Mutating a minibinder against a glycoside hydrolase family 108 protein

The starting design was a 71-residue minibinder with four helices, the first of which lay against its target, a glycoside hydrolase family 108 protein. All structures and changes in binding described here came from calculation, not experiment.

Target sequence: MTVDQIIEGILGKEGGYVDHPSDKGGPTRWGITQTTARAHGYTGEMRSLPRETAKQILLNDYWSGPRFDLVANLSTVLANELCDTGVNMGPTVASKFFQRWLTAMNMRGRLYPDLIPDGAIGPRTITALNGYLSARGKEGEQVLLRALNCSQGAKYLELAEGREANEDFLYGWVKERVL

Starting binder: VEGYENFSFRERRIAFALLLAVQGEPDDYAAEEEEFGLTPETIERLRRYAREHPDANPADLLRFFYRLQRQ

The two are predicted to dock like this:
């Protein structure tokens, strides 16, 4: 899925206005809480939040803020996969998967130094991706895509193994998120 | 399992962050702490609840979290 398809899918599903009193973020429209909307400069009524404004907020939070836009300059396929993981598990978890795989695949440091898997994509992570793609090319792009999908599946399995009650959700997680 | 498909986008994001708070590393959900109101006190209560209720699934944890936010 592309970033546009991911974000449009959220907007299409989350169109209703919701005022959940237990959610300290306040009323919600298009999946965006009042607190988040205010932080992005929207001062109007939440019932009137424009769909396009909500789209830009989601892009900021799940694409440009995590710096998946910088990944896309080198590989749109990997950036879209990171965004997809980010909307499910959070951008920090997605970014850590990426950094861990880049580190593990650096040929013991010969291609580029190990990364600290801090979940923040910065110049060191982008330099590592560039070194990885320079050495491995289009085949390497597909290998890393498969690796990122493996990380999602392994995370769901780990959660269920750590708490049996998560088994109530495991089948649905794998069915909906791991392709 | 029914609970996953009935969650809104925000509920799914919160529910997964709660799993990370219970079972994961602290820096896995650092950004979510501020966004979702996962204060250190809330996280400690959540972890205690999870230990005391091993049958609590992600939907149960989400319901407990919302009860805490109302206090």
């Amino acid at each position: 899925m592309t970033v546009d398809q991911i974000i449009e899918g959220i907007l299409g599903k989350e169109g209703g206005y919701v005022d959940h009193p237990s959610d300290k973020g306040g009323p919600t429209r298009w999946g965006i809480t009042q607190t988040t909307a205010r932080a992005h400069g929207y001062t109007g009524e939440m019932r009137s939040l424009p769909r396009e404004t909500a789209k830009q907020i989601l892009l900021n939070d799940y694409w440009s803020g995590p710096r998946f836009d910088l990944v896309a300059n080198l590989s749109t396929v990997l950036a879209n996969e990171l965004c997809d993981t980010g909307v499910n598990m959070g951008p920090t978890v997605a970014s850590k998967f990426f950094q861990r795989w880049l580190t593990a695949m650096n040929m013991r440091g010969r291609l580029y130094p190990d990364l600290i898997p801090d979940g923040a994509i910065g110049p060191r992570t982008i330099t590592a991706l560039n070194g990885y793609l320079s050495a491995r090319g289009k085949e390497g792009e597909q290998v890393l895509l498969r690796a990122l999908n493996c990380s999602q599946g392994a995370k769901y399995l780990e959660l269920a193994e750590g708490r049996e009650a998560n088994e109530d959700f495991l089948y649905g997680w794998v069915k909906e998120r791991v392709l | 399992v029914e609970g996953y498909e009935n969650f809104s986008f925000r509920e799914r994001r919160i529910a997964f962050a709660l799993l990370l708070a219970v079972q994961g590393e602290p820096d896995d959900y650092a950004a979510e702490e501020e966004e979702f109101g996962l204060t250190p006190e809330t996280i400690e209560r959540l972890r205690r609840y999870a230990r005391e209720h091993p049958d609590a699934n992600p939907a149960d944890l989400l319901r407990f979290f919302y009860r805490l936010q109302r206090q």

From helix 1, binder F9 and R13 reached target Y62 and V87, while F16 and L19 met a hydrophobic patch around target L159. Helix 2 offered acidic side chains to target K96, and helix 4 ran from target F169 toward the loop around target S22. Mutations were made only in the binder, each time on the best design so far, called the reference.

The first mutant combined V1I, R13S and D28L. V1 had touched target D168, R13 had hydrogen-bonded to target Y62, and D28 had formed a salt bridge with target K96. The predicted effect was negative. I1 and L28 had no steady partners, and serine bonded only to the backbone of target V87, so lost polar contacts were a plausible cause.

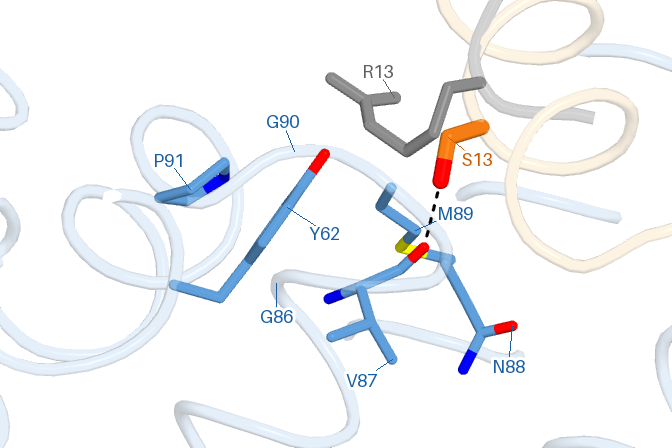
R13S near target Y62 and V87, with the old side chain gray, the new one orange and target residues blue. Each close-up shows one of several predicted models, with close polar atoms joined by dashes; some don't hold up in repeat predictions, and the text doesn't count them.

Next came D28E, E32H and Q69K. D28 had paired with target K96, E32 had grazed target G90 and P91, and Q69 had rested against target S22 and K24. This mutant scored above the start and became the reference. The longer E28 reached target V93 and K155 as well as K96, K69 paired with target D23, and H32 remained peripheral. Better charge pairing probably helped, though no mutation was tested alone.

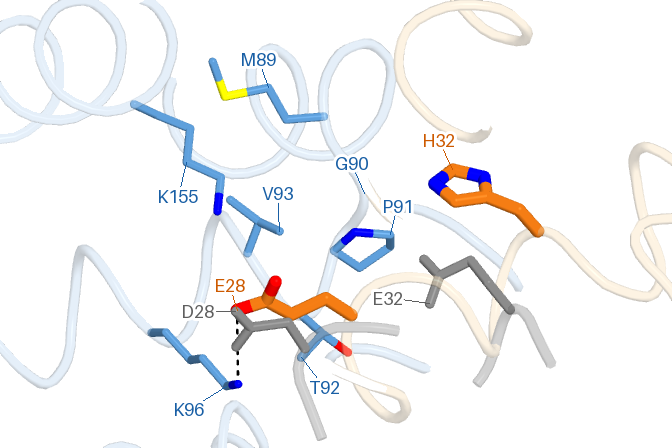
D28E and E32H with target G90, V93, K96 and K155.

F7I, E28V, N57Y and L68W were tried together. F7 had leaned on target F169, E28 on the target lysines and N57 on target A165 and D168, while L68 had no steady partner. The modelled interaction got much weaker. Y57 kept a hydrogen bond to target D168, but I7 and V28 lost contact, W68 found none, and the binder shifted. Lost aromatic packing and salt bridges may both have mattered.

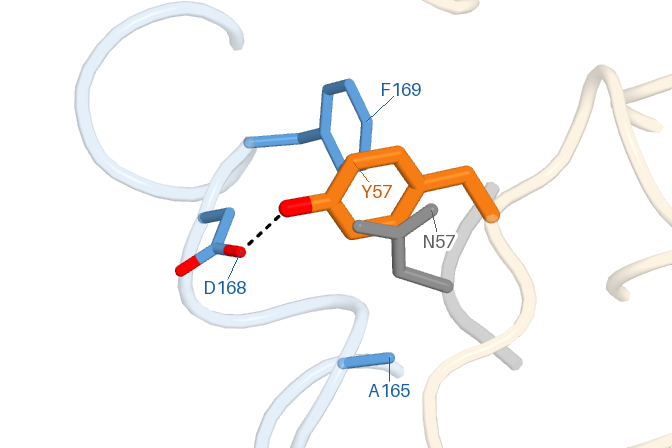
N57Y beside target A165, D168 and F169.

F9W, R13I and F16A all fell in helix 1. F9 had contacted target I10 and V87, R13 had bonded to target E14, Y62 and V87, and F16 had sat against target M89, Y156 and L159. The calculation strongly disfavored this mutant. It could not be placed reliably on the target, so there were no new contacts to interpret.

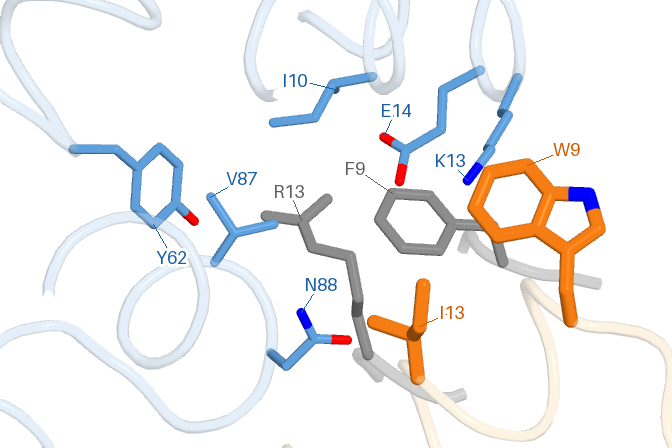
R13I and F9W laid onto the reference pose, near target I10, E14, Y62 and V87.

R13H changed the same arginine, alongside P54D at the fringe of target R163 and A165. By the model, the result was far less likely to bind. Histidine kept the hydrogen bond to target Y62 but lost E14 and V87, while D54 stayed marginal. Arginine's reach may have been missed, as may proline's stiffening of the loop.

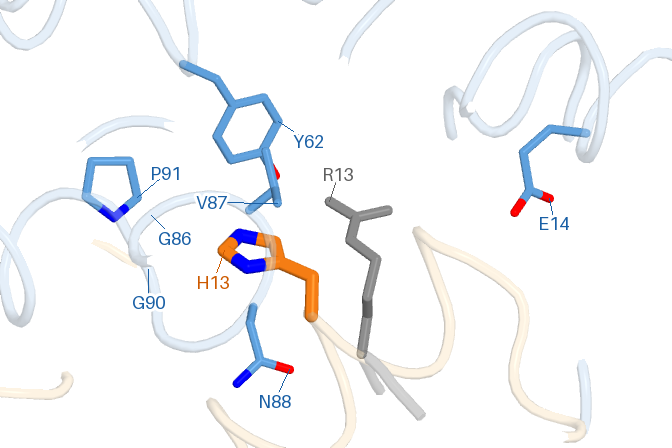
R13H among target E14, Y62 and V87.

In E5T with L19F, the old glutamate had paired with target K175, and the leucine had nestled against target L159, N166 and W173. The predicted effect was strongly negative. T5 touched target E176 but lost the salt bridge. F19 kept the same neighbors, yet binder P58 lost target W173, suggesting that the ring crowded the site.

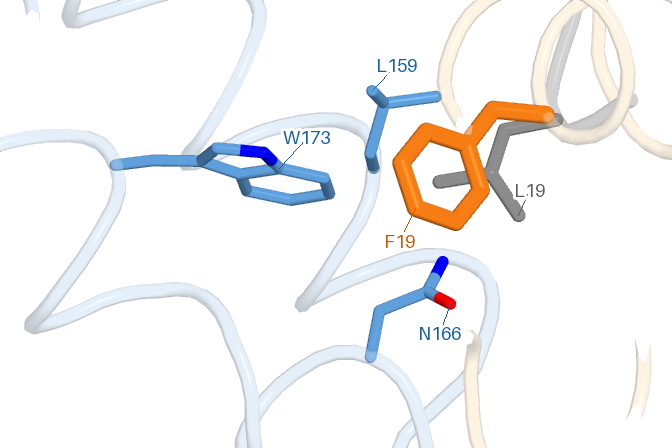
L19F against target L159, N166 and W173.

D55I and A56T altered the loop before helix 4, where D55 had skimmed target A165 and the A56 backbone had bonded to target R163. The pair scored far below the reference. I55 stayed marginal and T56 added a hydrogen bond to R163, while binder F9 lost target E14 and V87. The local contacts did not explain the drop.

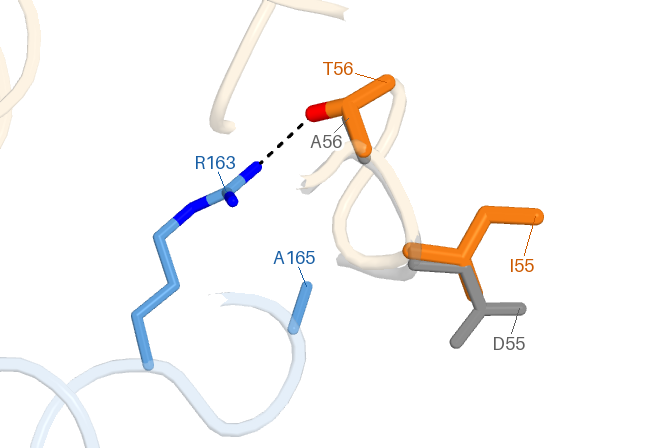
A56T and D55I beside target R163 and A165.

L19H and K69Y replaced the leucine beside target L159 and W173 and the lysine paired with target D23. The modelled interaction weakened sharply. H19 hydrogen-bonded to target N166 but left both hydrophobic partners, and Y69 lay against target K24 with no salt bridge. The new bond apparently could not repay those losses.

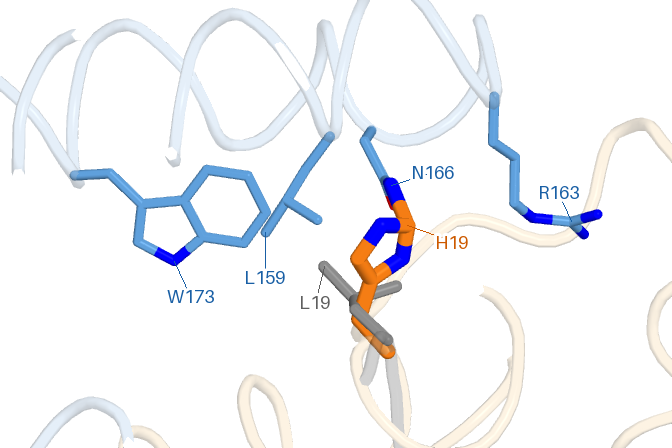
L19H with target L159, N166 and W173.

Another mutant carried E28W, H32W, D55I and K69N. E28 had paired with target K96 and K155, and K69 with target D23, whereas H32 and D55 had only brushed the surface. It was heavily disfavored by the calculation. The binder moved, neither tryptophan settled against the target, and N69 bonded to the backbone of target S22. Removing the charge pairs was a likely cost.

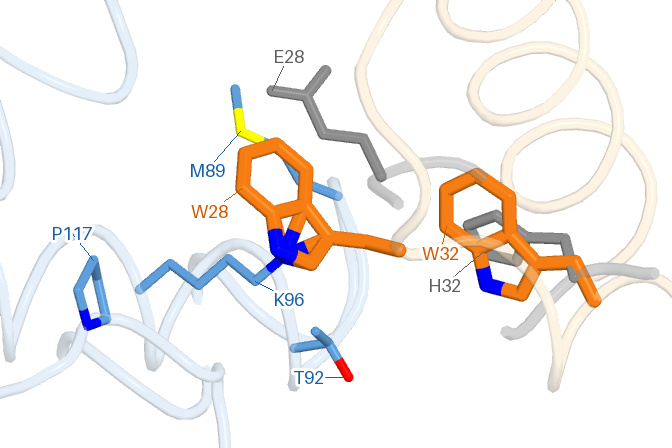
E28W and H32W near target M89, T92 and K96, with the old binder laid onto the new pose.

F9M and F16M exchanged two rings for flexible chains. F9 had touched target I10, K13, E14 and V87, and F16 had touched target M89, Y156 and L159. The predicted effect was positive, and both were carried forward. M9 only grazed target G9, while M16 kept Y156 and L159 and reached target W173. Binder L20 now met M89. Methionine may have fitted this patch better, though the two mutations were not separated.

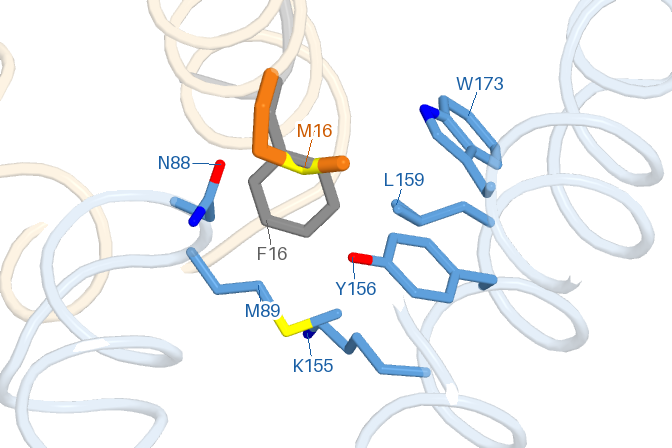
F16M amid target M89, Y156, L159 and W173.

A31W and R70Q followed. A31 had sat against target Y62 and P91, and the R70 backbone had bonded to target S22. Predicted binding was about the same, so the reference stayed. Tryptophan added target G90 while Q70 loosened from S22, small changes that may have offset each other.

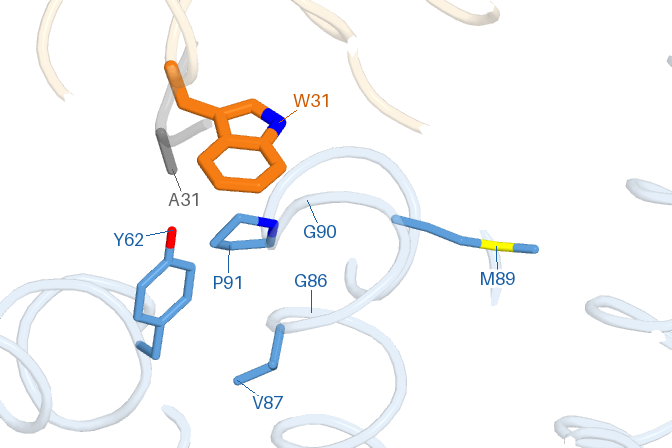
A31W beside target Y62, G90 and P91.

E28Q and A56R changed a glutamate then paired with target K155 and an alanine whose backbone bonded to target R163. The model rated this mutant much less likely to bind. Q28 reduced the salt bridge to a hydrogen bond, and R56 put a positive charge beside R163. Repulsion there could explain why binder Q23 also lost target L159 and R163.

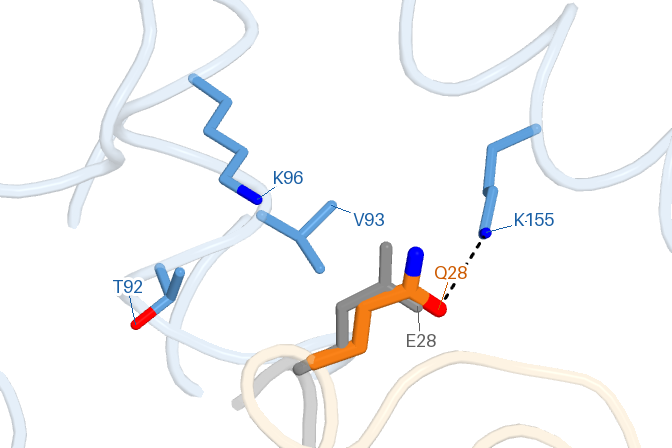
E28Q near target V93, K96 and K155.

L19S, E28L, H53Y and P58H came as a set. On the target, L19 had touched N166 and W173, E28 had met V93 and K155, the H53 backbone had bonded to R163, and P58 had rested on N166 and F169. The set scored far below the reference. S19 and H58 both hydrogen-bonded to N166, but S19 lost W173, L28 disengaged and Y53 lost the backbone bond. Any of these losses could have contributed.

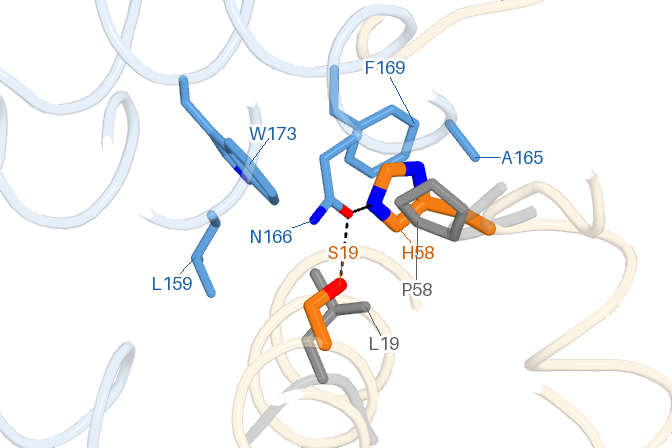
P58H and L19S around target N166, F169 and W173.

Then came R12K, A31D, R70A and Q71E. R12 had lacked a steady partner, A31 had touched target Y62 and P91, and R70 and Q71 had lain by target S22. The modelled interaction got stronger, making this the reference. K12 formed a salt bridge with target E176, and D31 hydrogen-bonded to the backbone and side chain of target T92. These polar contacts seemed the likeliest reason, since A70 simply kept the backbone bond to S22 and E71 stayed marginal.

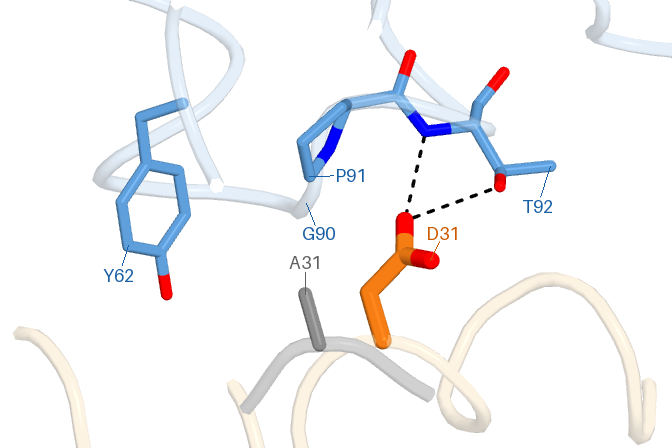
A31D with target G90, P91 and T92.

For E34Y with A50Q, the glutamate had touched target T35 and the alanine backbone had bonded to target R163. The calculation disfavored the pair. Y34 reached target T36 and hydrogen-bonded to target D61, while Q50 leaned on R163 and binder Q23 lost that contact. Displacing Q23 may have outweighed the additions.

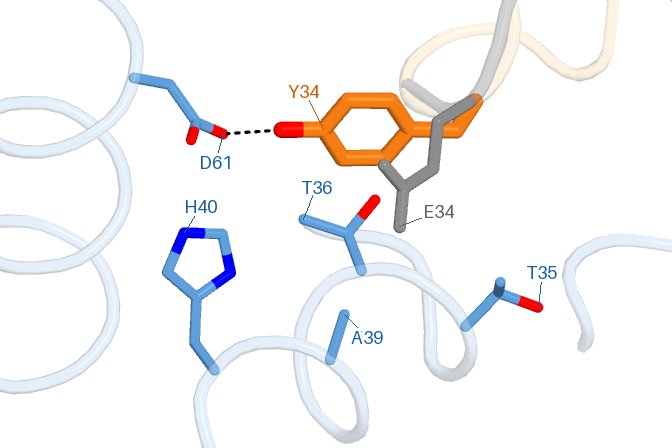
E34Y near target T35, T36 and D61.

A30K and L61I changed an alanine with no steady target contact and a leucine at the edge of target R163. This mutant scored about level with the reference and was not kept. K30 touched target T92, I61 stayed peripheral and binder L19 lost target L159, perhaps an even trade.

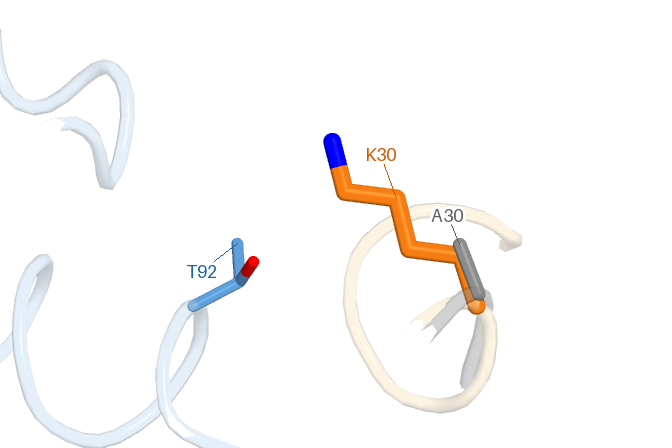
A30K beside target T92.

M9Q and D55Y replaced a methionine by then resting on target G9 and I10 and an aspartate skimming target A165. The predicted effect was neutral, and the reference stood. Q9 only brushed target E176 and Y55 remained marginal, suggesting that the contacts of M9 contributed little.

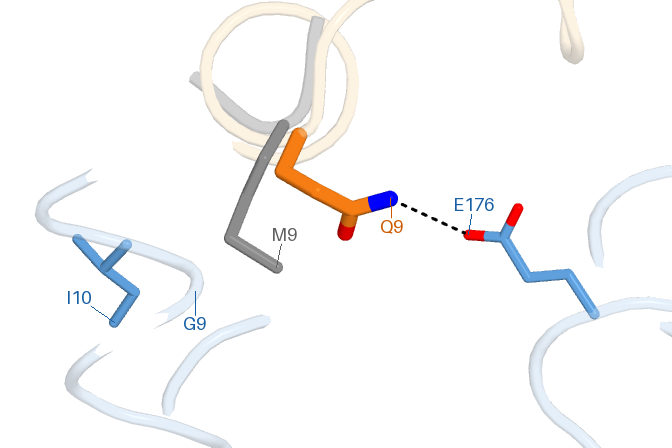
M9Q with target G9, I10 and E176.

The best design overall therefore carried F9M, R12K, F16M, D28E, A31D, E32H, Q69K, R70A and Q71E. By the model it was far more likely to bind than the start, and its interface was predicted with confidence.

Final binder: VEGYENFSMREKRIAMALLLAVQGEPDEYADHEEEFGLTPETIERLRRYAREHPDANPADLLRFFYRLKAE

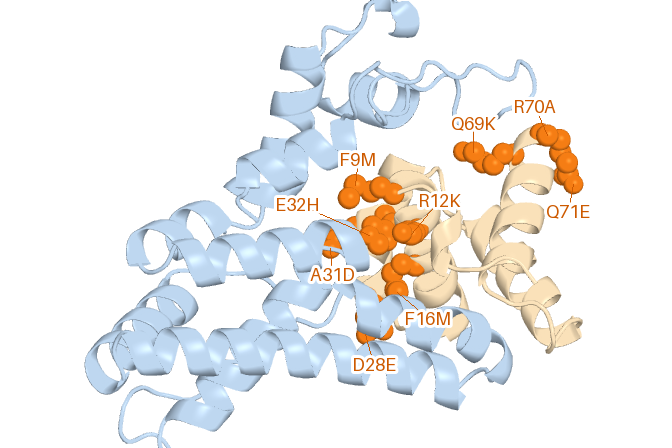
The final complex, with the target pale blue, the binder pale orange and side chains that differ from the start as orange spheres.

For this target, the predictions favored a hydrophobic center of moderately sized side chains, with binder M16 and L19 against target Y156, L159 and W173, flanked by binder Y4, F7 and P58 around target F169. Long polar side chains bordered it: R13 reached target Y62 and V87, and Q23 reached target L159 and N166. Y4 and Q23 were never varied, so their roles rested on the modelled contacts alone.

Around that center, the calculation favored complementary charges: acids at binder 27 and 28 for target K96 and K155, glutamate at 5 for target K175, and lysines at 12 and 69 for target E176 and D23. Aspartate at 31 suited target T92, and the binder backbone at 50, 53 and 56 held target R163. Position 9 did not appear to need a ring.

The predictions argued against shortening R13, putting aromatic or polar residues at 19, removing the charges of E28 or K69, and adding bulk or positive charge at 50 or 56 beside target R163. Because every mutant carried several mutations, these preferences remained inferences, but added hydrogen bonds repeatedly failed to make up for lost packing and salt bridges in the model.